Q: What is the target?

A: It is cerato-platanin from a fungus of the order Agaricales, and the sequence may cover just one domain. The site is mostly loops, with a few short helical stretches. The binder is an antibody Fv.

Q: Here is the target sequence: MKFALFTKLALLTSATGVLGTTVAYDRAYDDRSAPLTSVACSDGPHGLIVRGYRTFGSLPNFPFIGGAEAVEGYDSANCGSCWNITYTNPAGRNKTISMLAVDGTTRGFVLGLRAADILTGGQAVHLGRVNATAKRVAVSLCRL

And here is the starting design: VH: QVQLQQSDAELVKPGASVKISCKASGYVNLFAGSHWAKQKPEQGLEWIGYIVMAKGKTKYNEKFKGKATLTADKSSSTAYMQLNSLTSEDSAVYFCKRDRDGHWGQGTTLTVSS VL: DIQMTQSPASLSVSVGETVTITCRASENEEGLVAWYQQKQGKSPQLLVYAGFYKPDGVPSRFSGSGSGTQYSLKINSLQSEDFGSYYCQHMSMSNYTFGGGTRLEIK

A model of the two together, with the target as the first chain:
């Protein structure tokens, strides 16, 4: 299947619902004192600093913050988007968390270790990168 | 800590083009903005535009559309600015800046002389 | 485009004095203002971002304030290393406009 003639958004998006994706972790997102100037969703009219936030810990959804492929970089219109991410363990049990996108990433999603462990039942370091599904949701679910 | 190294000063003739580089070393968030600014001697700063290295997204000050073209090589963490159709009004120091913590390159002096 | 009118253009003061530099946006465009210091022959350095963020190493004597169209940088108890040029930049609108600058000179 193919589309998207001129579309700069390979995913126009998101009204289609659940997407197959991956989730990795980076401990950088656990640092509540880290400044938002360290991530893509920083200053600029679409950034998070202009909305009054300064550090990761000041975000209402911390520690459920991270990078999303949908954020193409600095001043992305998708800065501050909210994503329900669902992991299914080998026993078939689902776990869902809501992640506030503050940064870009090349592929899928990147959580802090705290959030990734909640998602995976403490298995984030062992698993490294996991398959998951994601759905863009209302920003109120990320407490924004 | 990011350090930014810009290319050497340039002396060029009117009508020529020049390409200024800005290489980042240290930890680099490729999804951050790489901004460019112009400062004429004894004058203030003007924002030219930015590029996002990871995806090539650009945004320009309208004043510099057609004058400046921003590109990047993410594998070497290097941003480039090409300036076209040079005139004496383009003689300035040009700075690159990464992220919002105040990391600026050392500046590249461009002299356009007849 | 937003224009940023920075004042004063220059100021002659003594070590130990307190100064205030202002920037006025041409329109009420809610946003963030960065303040930079530039020494002769050097690159600018960020002092205060968004009126309440300072990078590590920026002395406490520098503070920024303001909202709407009016923004200020205050420097308490000037030190000899504070002389140089100062610029504001509007960081939340599409043109990222700088103010015209303020040269701070020793009296």
């Amino acid at each position: 299947m193919k589309f998207a003639l001129f579309t700069k958004l390979a995913l126009l998006t998101s009204a289609t619902g659940v997407l197959g994706t991956t989730v990795a972790y980076d401990r950088a997102y656990d640092d509540r004192s880290a400044p938002l100037t360290s991530v893509a969703c920083s200053d600029g009219p679409h950034g998070l600093i202009v909305r009054g936030y300064r550090t990761f810990g000041s975000l209402p959804n911390f520690p459920f913050i991270g990078g999303a492929e949908a954020v193409e970089g600095y001043d992305s219109a998708n800065c501050g988007s909210c994503w329900n991410i669902t992991y299914t363990n080998p026993a078939g049990r689902n776990k869902t968390i809501s992640m506030l996108a503050v940064d870009g990433t090349t592929r899928g999603f990147v959580l802090g270790l705290r959030a990734a462990d909640i998602l995976t039942g403490g298995q984030a370091v062992h698993l490294g990168r996991v398959n998951a599904t994601a759905k863009r949701v209302a920003v109120s679910l990320c407490r924004l | 800590q990011v350090q930014l190294q810009q290319s050497d000063a340039e002396l060029v003739k009117p009508g020529a083009s020049v390409k200024i580089s800005c290489k980042a070393s240290g930890y680099v968030n490729l999804f951050a903005g790489s901004h460019w600014a112009k400062q004429k001697p004894e004058q203030g700063l003007e924002w030219i535009g930015y590029i996002v290295m990871a995806k090539g997204k650009t945004k320009y000050n309208e004043k510099f559309k057609g004058k400046a073209t921003l590109t990047a090589d993410k594998s070497s963490s290097t941003a480039y600015m090409q300036l076209n159709s040079l005139t004496s009004e383009d003689s300035a120091v040009y700075f690159c800046k990464r992220d919002r913590d105040g990391h600026w390159g050392q500046g590249t002096t461009l002299t356009v002389s007849s | 485009d937003i224009q940023m009118t920075q004042s004063p253009a220059s100021l002659s003061v003594s070590v130990g004095e307190t100064v205030t530099i202002t920037c006025r946006a041409s329109e009420n465009e809610e946003g963030l203002v960065a303040w930079y210091q530039q020494k002769q022959g050097k690159s600018p350095q960020l002092l205060v971002y968004a009126g309440f963020y300072k990078p590590d190493g920026v002395p406490s004597r520098f503070s920024g304030s303001g909202s709407g169209t009016q923004y200020s940088l205050k420097i308490n108890s000037l030190q000899s290393e504070d002389f140089g040029s100062y610029y504001c930049q509007h960081m939340s609108m599409s043109n990222y406009t700088f103010g015209g600058g303020t040269r701070l000179e020793i009296k």

How do they meet?

A: Numbering runs sequentially along each chain, with no antibody scheme applied. Heavy-chain F31, H35, Y50 and V52 gather around the target's G73–Y74 loop, with F31 also reaching G104 and T105. The heavy-chain CDR-H3 loop lies beside target T37, while the light chain covers target D43 to P45, I49, V50 and R54. All structures and outcomes here are model predictions, so experiments might show something different.

Q: Each step is compared with the incumbent, the best design so far. What does light-chain S94T, in CDR-L3, do?

A: It is predicted to bind far worse. S94 has no stable contact with the target, and with threonine the model cannot place the antibody reliably. The branched side chain may disturb the loop, but the contacts offer no explanation.

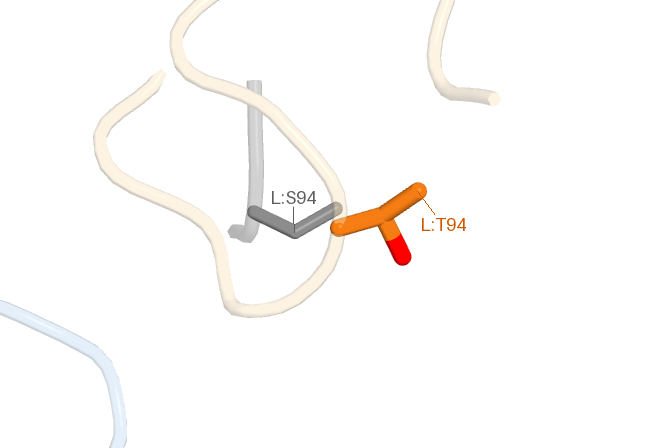
Light-chain S94T, with old side chains gray, new ones orange and target residues blue in these close-ups, though none of the target is near enough to appear here. Only one of the repeated predictions is pictured each time, with dashes for its possible hydrogen bonds; the text counts only contacts that most of the models share.

Q: What about heavy-chain F31Y, in CDR-H1?

A: This substitution is expected to hurt badly. F31 rests its ring against target G73, G104 and T105, and its backbone hydrogen-bonds to that of Y74. Tyrosine adds only a hydroxyl, yet this variant yields no trustworthy complex, so the cause is unclear.

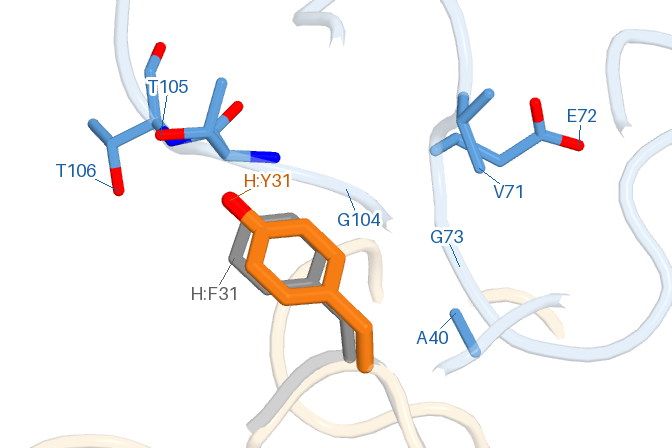
Heavy-chain F31Y, overlaid on the earlier design's pose, near target G73, G104, T105 and T106.

Q: And heavy-chain D99H, in CDR-H3?

A: It is predicted to bind better and becomes the incumbent. D99 only grazes target T37, whereas histidine hydrogen-bonds to that residue's backbone. Histidine can donate a hydrogen bond, which a charged aspartate cannot, and removing a negative charge may also suit a site containing target D43. Elsewhere, light-chain M93 settles against target P45, while light-chain M91 loses its backbone hydrogen bond to G44.

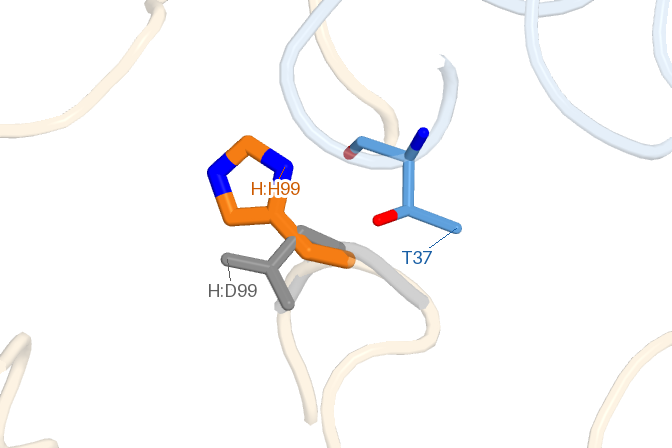
Heavy-chain D99H beside target T37.

Q: With H99 in place, how does heavy-chain F31D fare?

A: By the score it is far inferior. Aspartate replaces the ring lying over target G73, G104 and T105 with a small, charged group, and no reliable binding arrangement emerges. Losing that broad surface and bringing a negative charge near target E72 and D103 are both plausible causes.

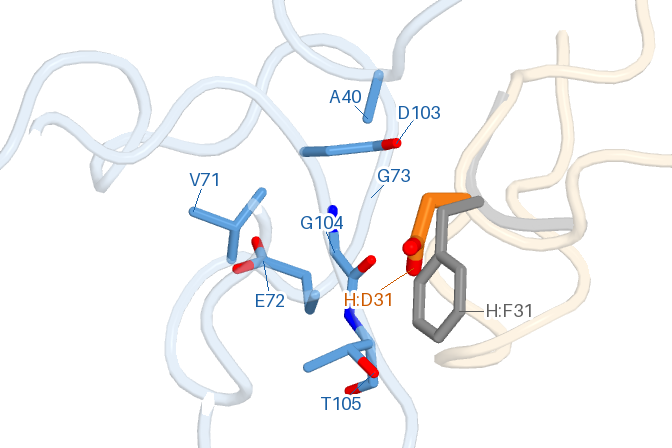
Heavy-chain F31D, superimposed on the earlier design's pose, with target E72, G73, D103, G104 and T105.

Q: The next step combines heavy-chain K57I and R100L with light-chain Y53I. What happens?

A: Together they are expected to enhance affinity, and all three are carried forward. In CDR-H2, K57 has a salt bridge to target E72 and hydrogen bonds to the backbone of Y74 and D75; isoleucine keeps only the packing against E72. In CDR-H3, R100 has by now formed a salt bridge with target D43; leucine instead lies against T37 and D43 and hydrogen-bonds to D43 through its backbone. In CDR-L2, I53 leans on target R54 just as Y53 does in the preceding design.

Heavy-chain H99 also gains hydrogen bonds to target S42 and the V39 backbone, while light-chain Y49 lets go of D43. Exposed salt bridges often contribute little because they compete with water, which may be why these can be spared. No single substitution can be given the credit.

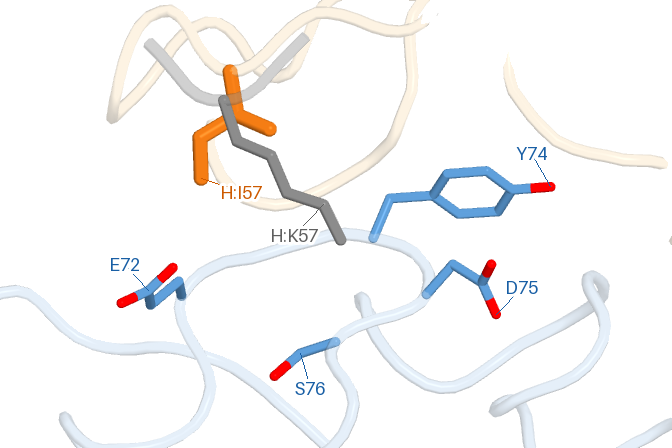
Heavy-chain K57I with target E72, Y74, D75 and S76.

Q: What comes of light-chain S92Y, in CDR-L3?

A: It is predicted to bind much worse. S92 sits at the fringe of target G44 and P45, and tyrosine finds no lasting contact there. Heavy-chain H35 also loses its packing on target Y74, and H99 its hydrogen bond to the V39 backbone. Losses on the other chain suggest that the bulky ring shifts how the whole antibody sits.

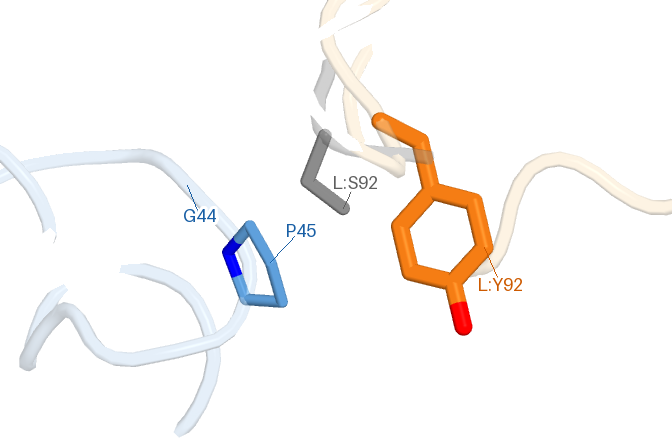
Light-chain S92Y next to target G44 and P45.

Q: And light-chain S92N at the same position?

A: That is expected to hurt, though less severely. Asparagine gives up serine's light touch on target G44 and P45 and makes no stable contact of its own. New packing of light-chain Y49 on target D43 and of light-chain I53 on I49 does not compensate. The position seems to prefer a small side chain, with the penalty growing with size.

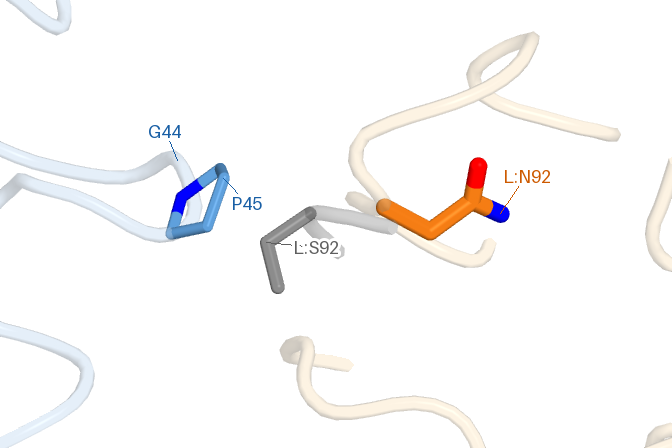
Light-chain S92N next to target G44 and P45.

Q: What does heavy-chain F31Y do on the present incumbent?

A: It is predicted to bind about equally well, so F31 stays. Tyrosine keeps the packing on target G73, G104 and T105 and the backbone bond to Y74. It adds hydrogen bonds to T106 and to the backbone of T105 and T106, while light-chain M93 picks up target H46.

The new bonds may merely repay the cost of taking the hydroxyl out of water. Since the same substitution fares so poorly in the starting design, its effect appears to depend on the rest of the antibody.

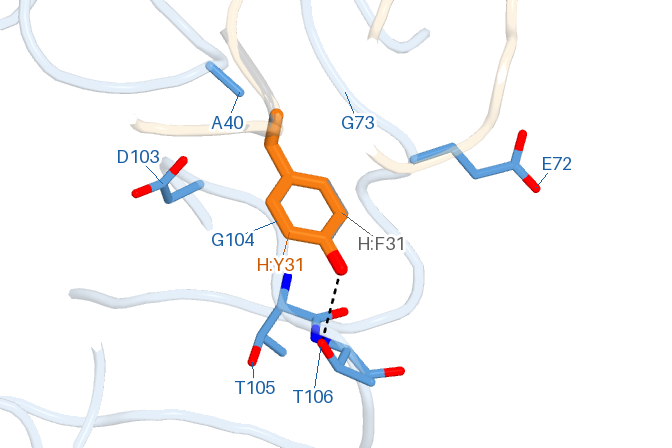
Heavy-chain F31Y among target G73, G104, T105 and T106.

Q: How about heavy-chain G33S, in CDR-H1?

A: The variant is inferior by the score. G33 hardly meets target Y74, and serine does press against it, but heavy-chain H35 loses Y74 and V52 loses both G73 and Y74. Heavy-chain H99 and light-chain Y49 gain hydrogen bonds to target D43 without making up the difference. Glycine probably leaves the room that Y74 needs to nestle among the surrounding side chains.

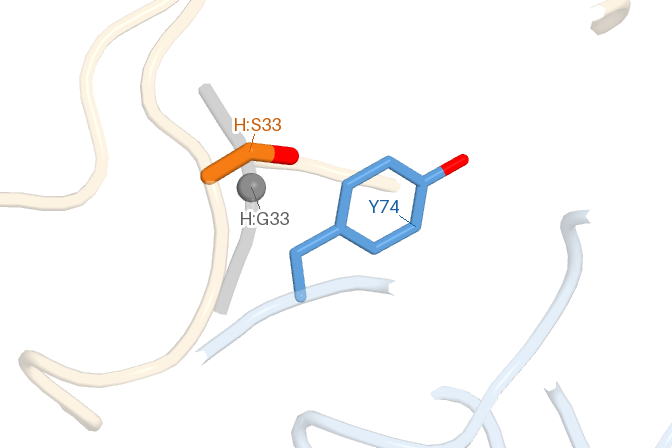
Heavy-chain G33S beside target Y74.

Q: What is the effect of light-chain L32I, in CDR-L1?

A: It is expected to help, and this design becomes the incumbent. Leucine lies against target I49 and V50, and isoleucine keeps both while also reaching D43. The two side chains have the same size and similar hydrophobicity, so the gain probably comes from shape: branching closer to the backbone seems to fit this patch better.

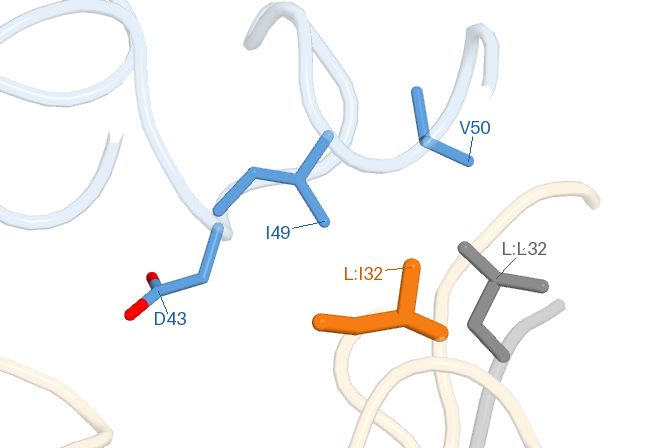
Light-chain L32I with target D43, I49 and V50.

Q: With I32 present, what does light-chain S92Y do?

A: It is expected to reduce affinity sharply, as before. Serine and tyrosine both just skim target P45, and the only other change is that light-chain F52 comes to rest on target R54. These contacts do not explain the drop, although it agrees with a preference for a small residue here.

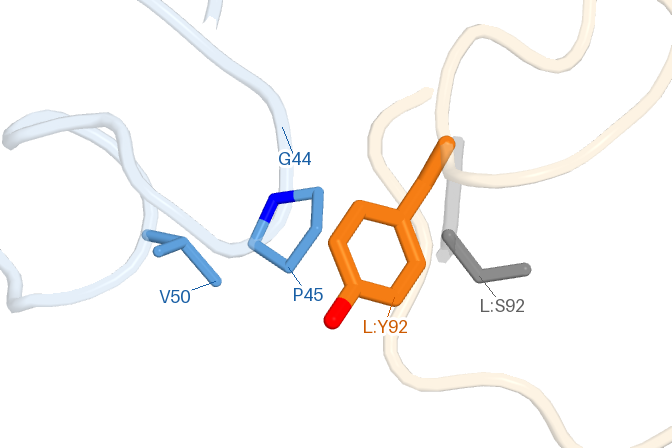
Light-chain S92Y near target G44, P45 and V50.

Q: What about heavy-chain V52M, in CDR-H2?

A: Methionine is predicted to bind far worse. V52 fits against target G73 and Y74, and after the substitution the model finds no dependable way to seat the antibody. Both residues are hydrophobic, so the longer, more flexible side chain may simply overfill a space suited to valine.

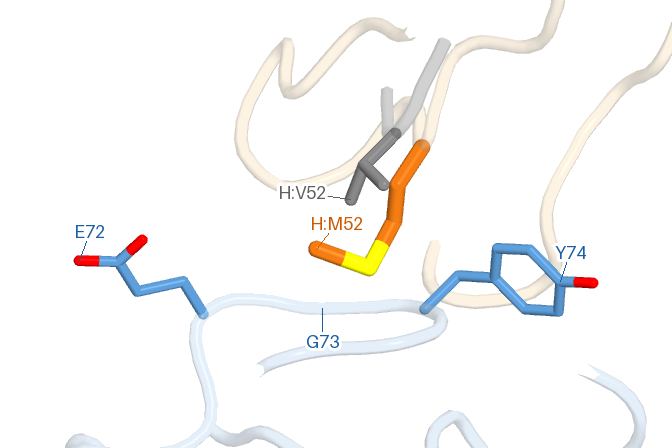
Heavy-chain V52M, placed on the earlier design's pose, with target E72, G73 and Y74.

Q: And heavy-chain G33P?

A: It is far inferior by the score. Like serine, proline makes direct contact with target Y74, while heavy-chain H35 loses Y74 and V52 loses G73 and Y74. Gains elsewhere do not offset this: heavy-chain H99 hydrogen-bonds to target D43, the L100 backbone bonds to T37, and light-chain F52 meets R54. The repeated pattern suggests that a side chain here displaces Y74 from its neighbors, and proline's rigid backbone may add to the cost.

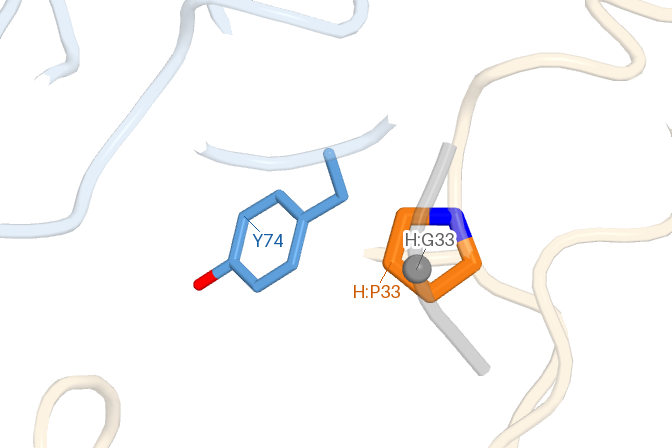
Heavy-chain G33P beside target Y74.

Q: What follows from light-chain Y96F, in CDR-L3?

A: It is expected to hurt greatly. Y96, which starts out against target G44 and P45, both packs on target Y74 and hydrogen-bonds to it in the incumbent. Phenylalanine keeps the packing but has no hydroxyl to make the bond, and light-chain I32 also slips off target I49. The hydroxyl therefore seems to be an important anchor.

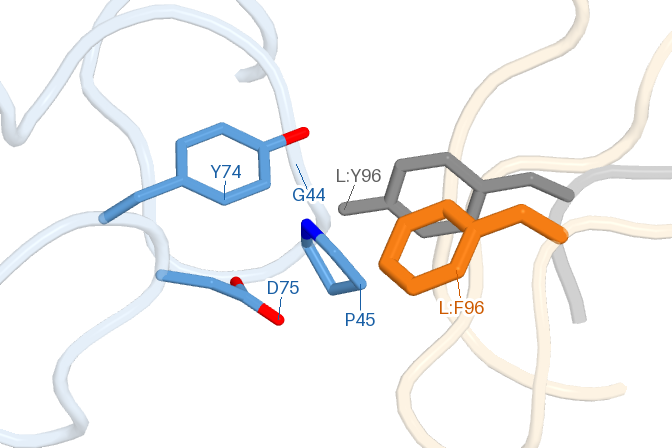
Light-chain Y96F with target G44, P45, Y74 and D75.

Q: What happens when heavy-chain F31N, A32V and K55A are made together?

A: The combination is predicted to bind much worse, and no credible complex forms. In the incumbent, A32 only brushes target Y74 and K55 only brushes E72, whereas F31 covers G73, G104 and T105. Losing that ring is a likely cause, given the result with aspartate, but this step cannot separate the three substitutions.

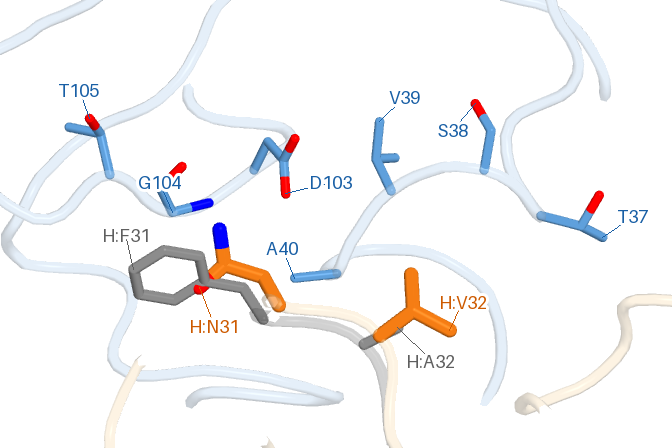
Heavy-chain F31N and A32V, overlaid on the earlier design's pose, near target S38, A40, D103, G104 and T105.

Q: Which design comes out best overall?

A: It is the one carrying heavy-chain K57I, D99H and R100L with light-chain L32I and Y53I. It is predicted to bind far better than the starting design, and its interface is modelled with confidence.

Its sequence is: VH: QVQLQQSDAELVKPGASVKISCKASGYVNLFAGSHWAKQKPEQGLEWIGYIVMAKGITKYNEKFKGKATLTADKSSSTAYMQLNSLTSEDSAVYFCKRHLDGHWGQGTTLTVSS VL: DIQMTQSPASLSVSVGETVTITCRASENEEGIVAWYQQKQGKSPQLLVYAGFIKPDGVPSRFSGSGSGTQYSLKINSLQSEDFGSYYCQHMSMSNYTFGGGTRLEIK

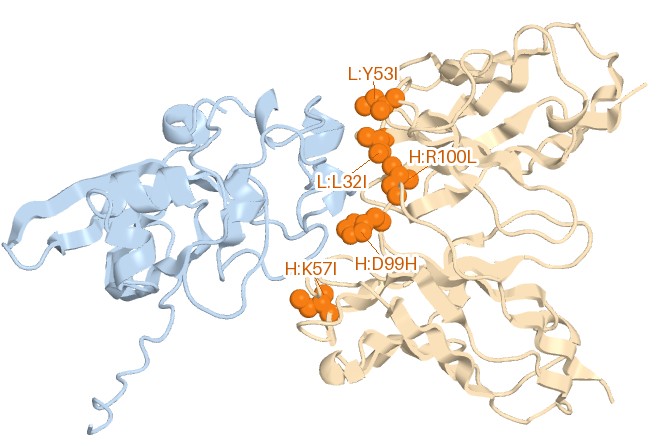
The whole final complex, with the target pale blue, the binder pale orange and the side chains that differ from the start shown as orange spheres.

Q: What does this target want from a binder?

A: The predictions favor a snug enclosure for target Y74, built from heavy-chain H35, Y50 and a compact V52. Glycine at heavy-chain 33 leaves room, and light-chain Y96 supplies a hydrogen-bonding hydroxyl. Next door, target G73, G104 and T105 suit an aromatic ring at heavy-chain 31, with phenylalanine the more dependable choice and N29 bonding to target S38 and D103 alongside.

Around target T37, the predictions favor a hydrogen-bond donor such as histidine at heavy-chain 99, supported by D101. The patch at target I49 and V50 suits a branched hydrophobic residue at light-chain 32, isoleucine more than leucine. Aliphatic side chains at heavy-chain 57 and 100 and light-chain 53 do well as a set, so salt bridges to target E72 and D43 appear dispensable.

The changes to avoid, on these predictions, are added bulk at heavy-chain 33 or 52 and light-chain 92, a small polar residue at heavy-chain 31, and loss of the light-chain Y96 hydroxyl. Threonine at light-chain 94 is also disfavored, a reminder that a position can matter without any stable contact with the target.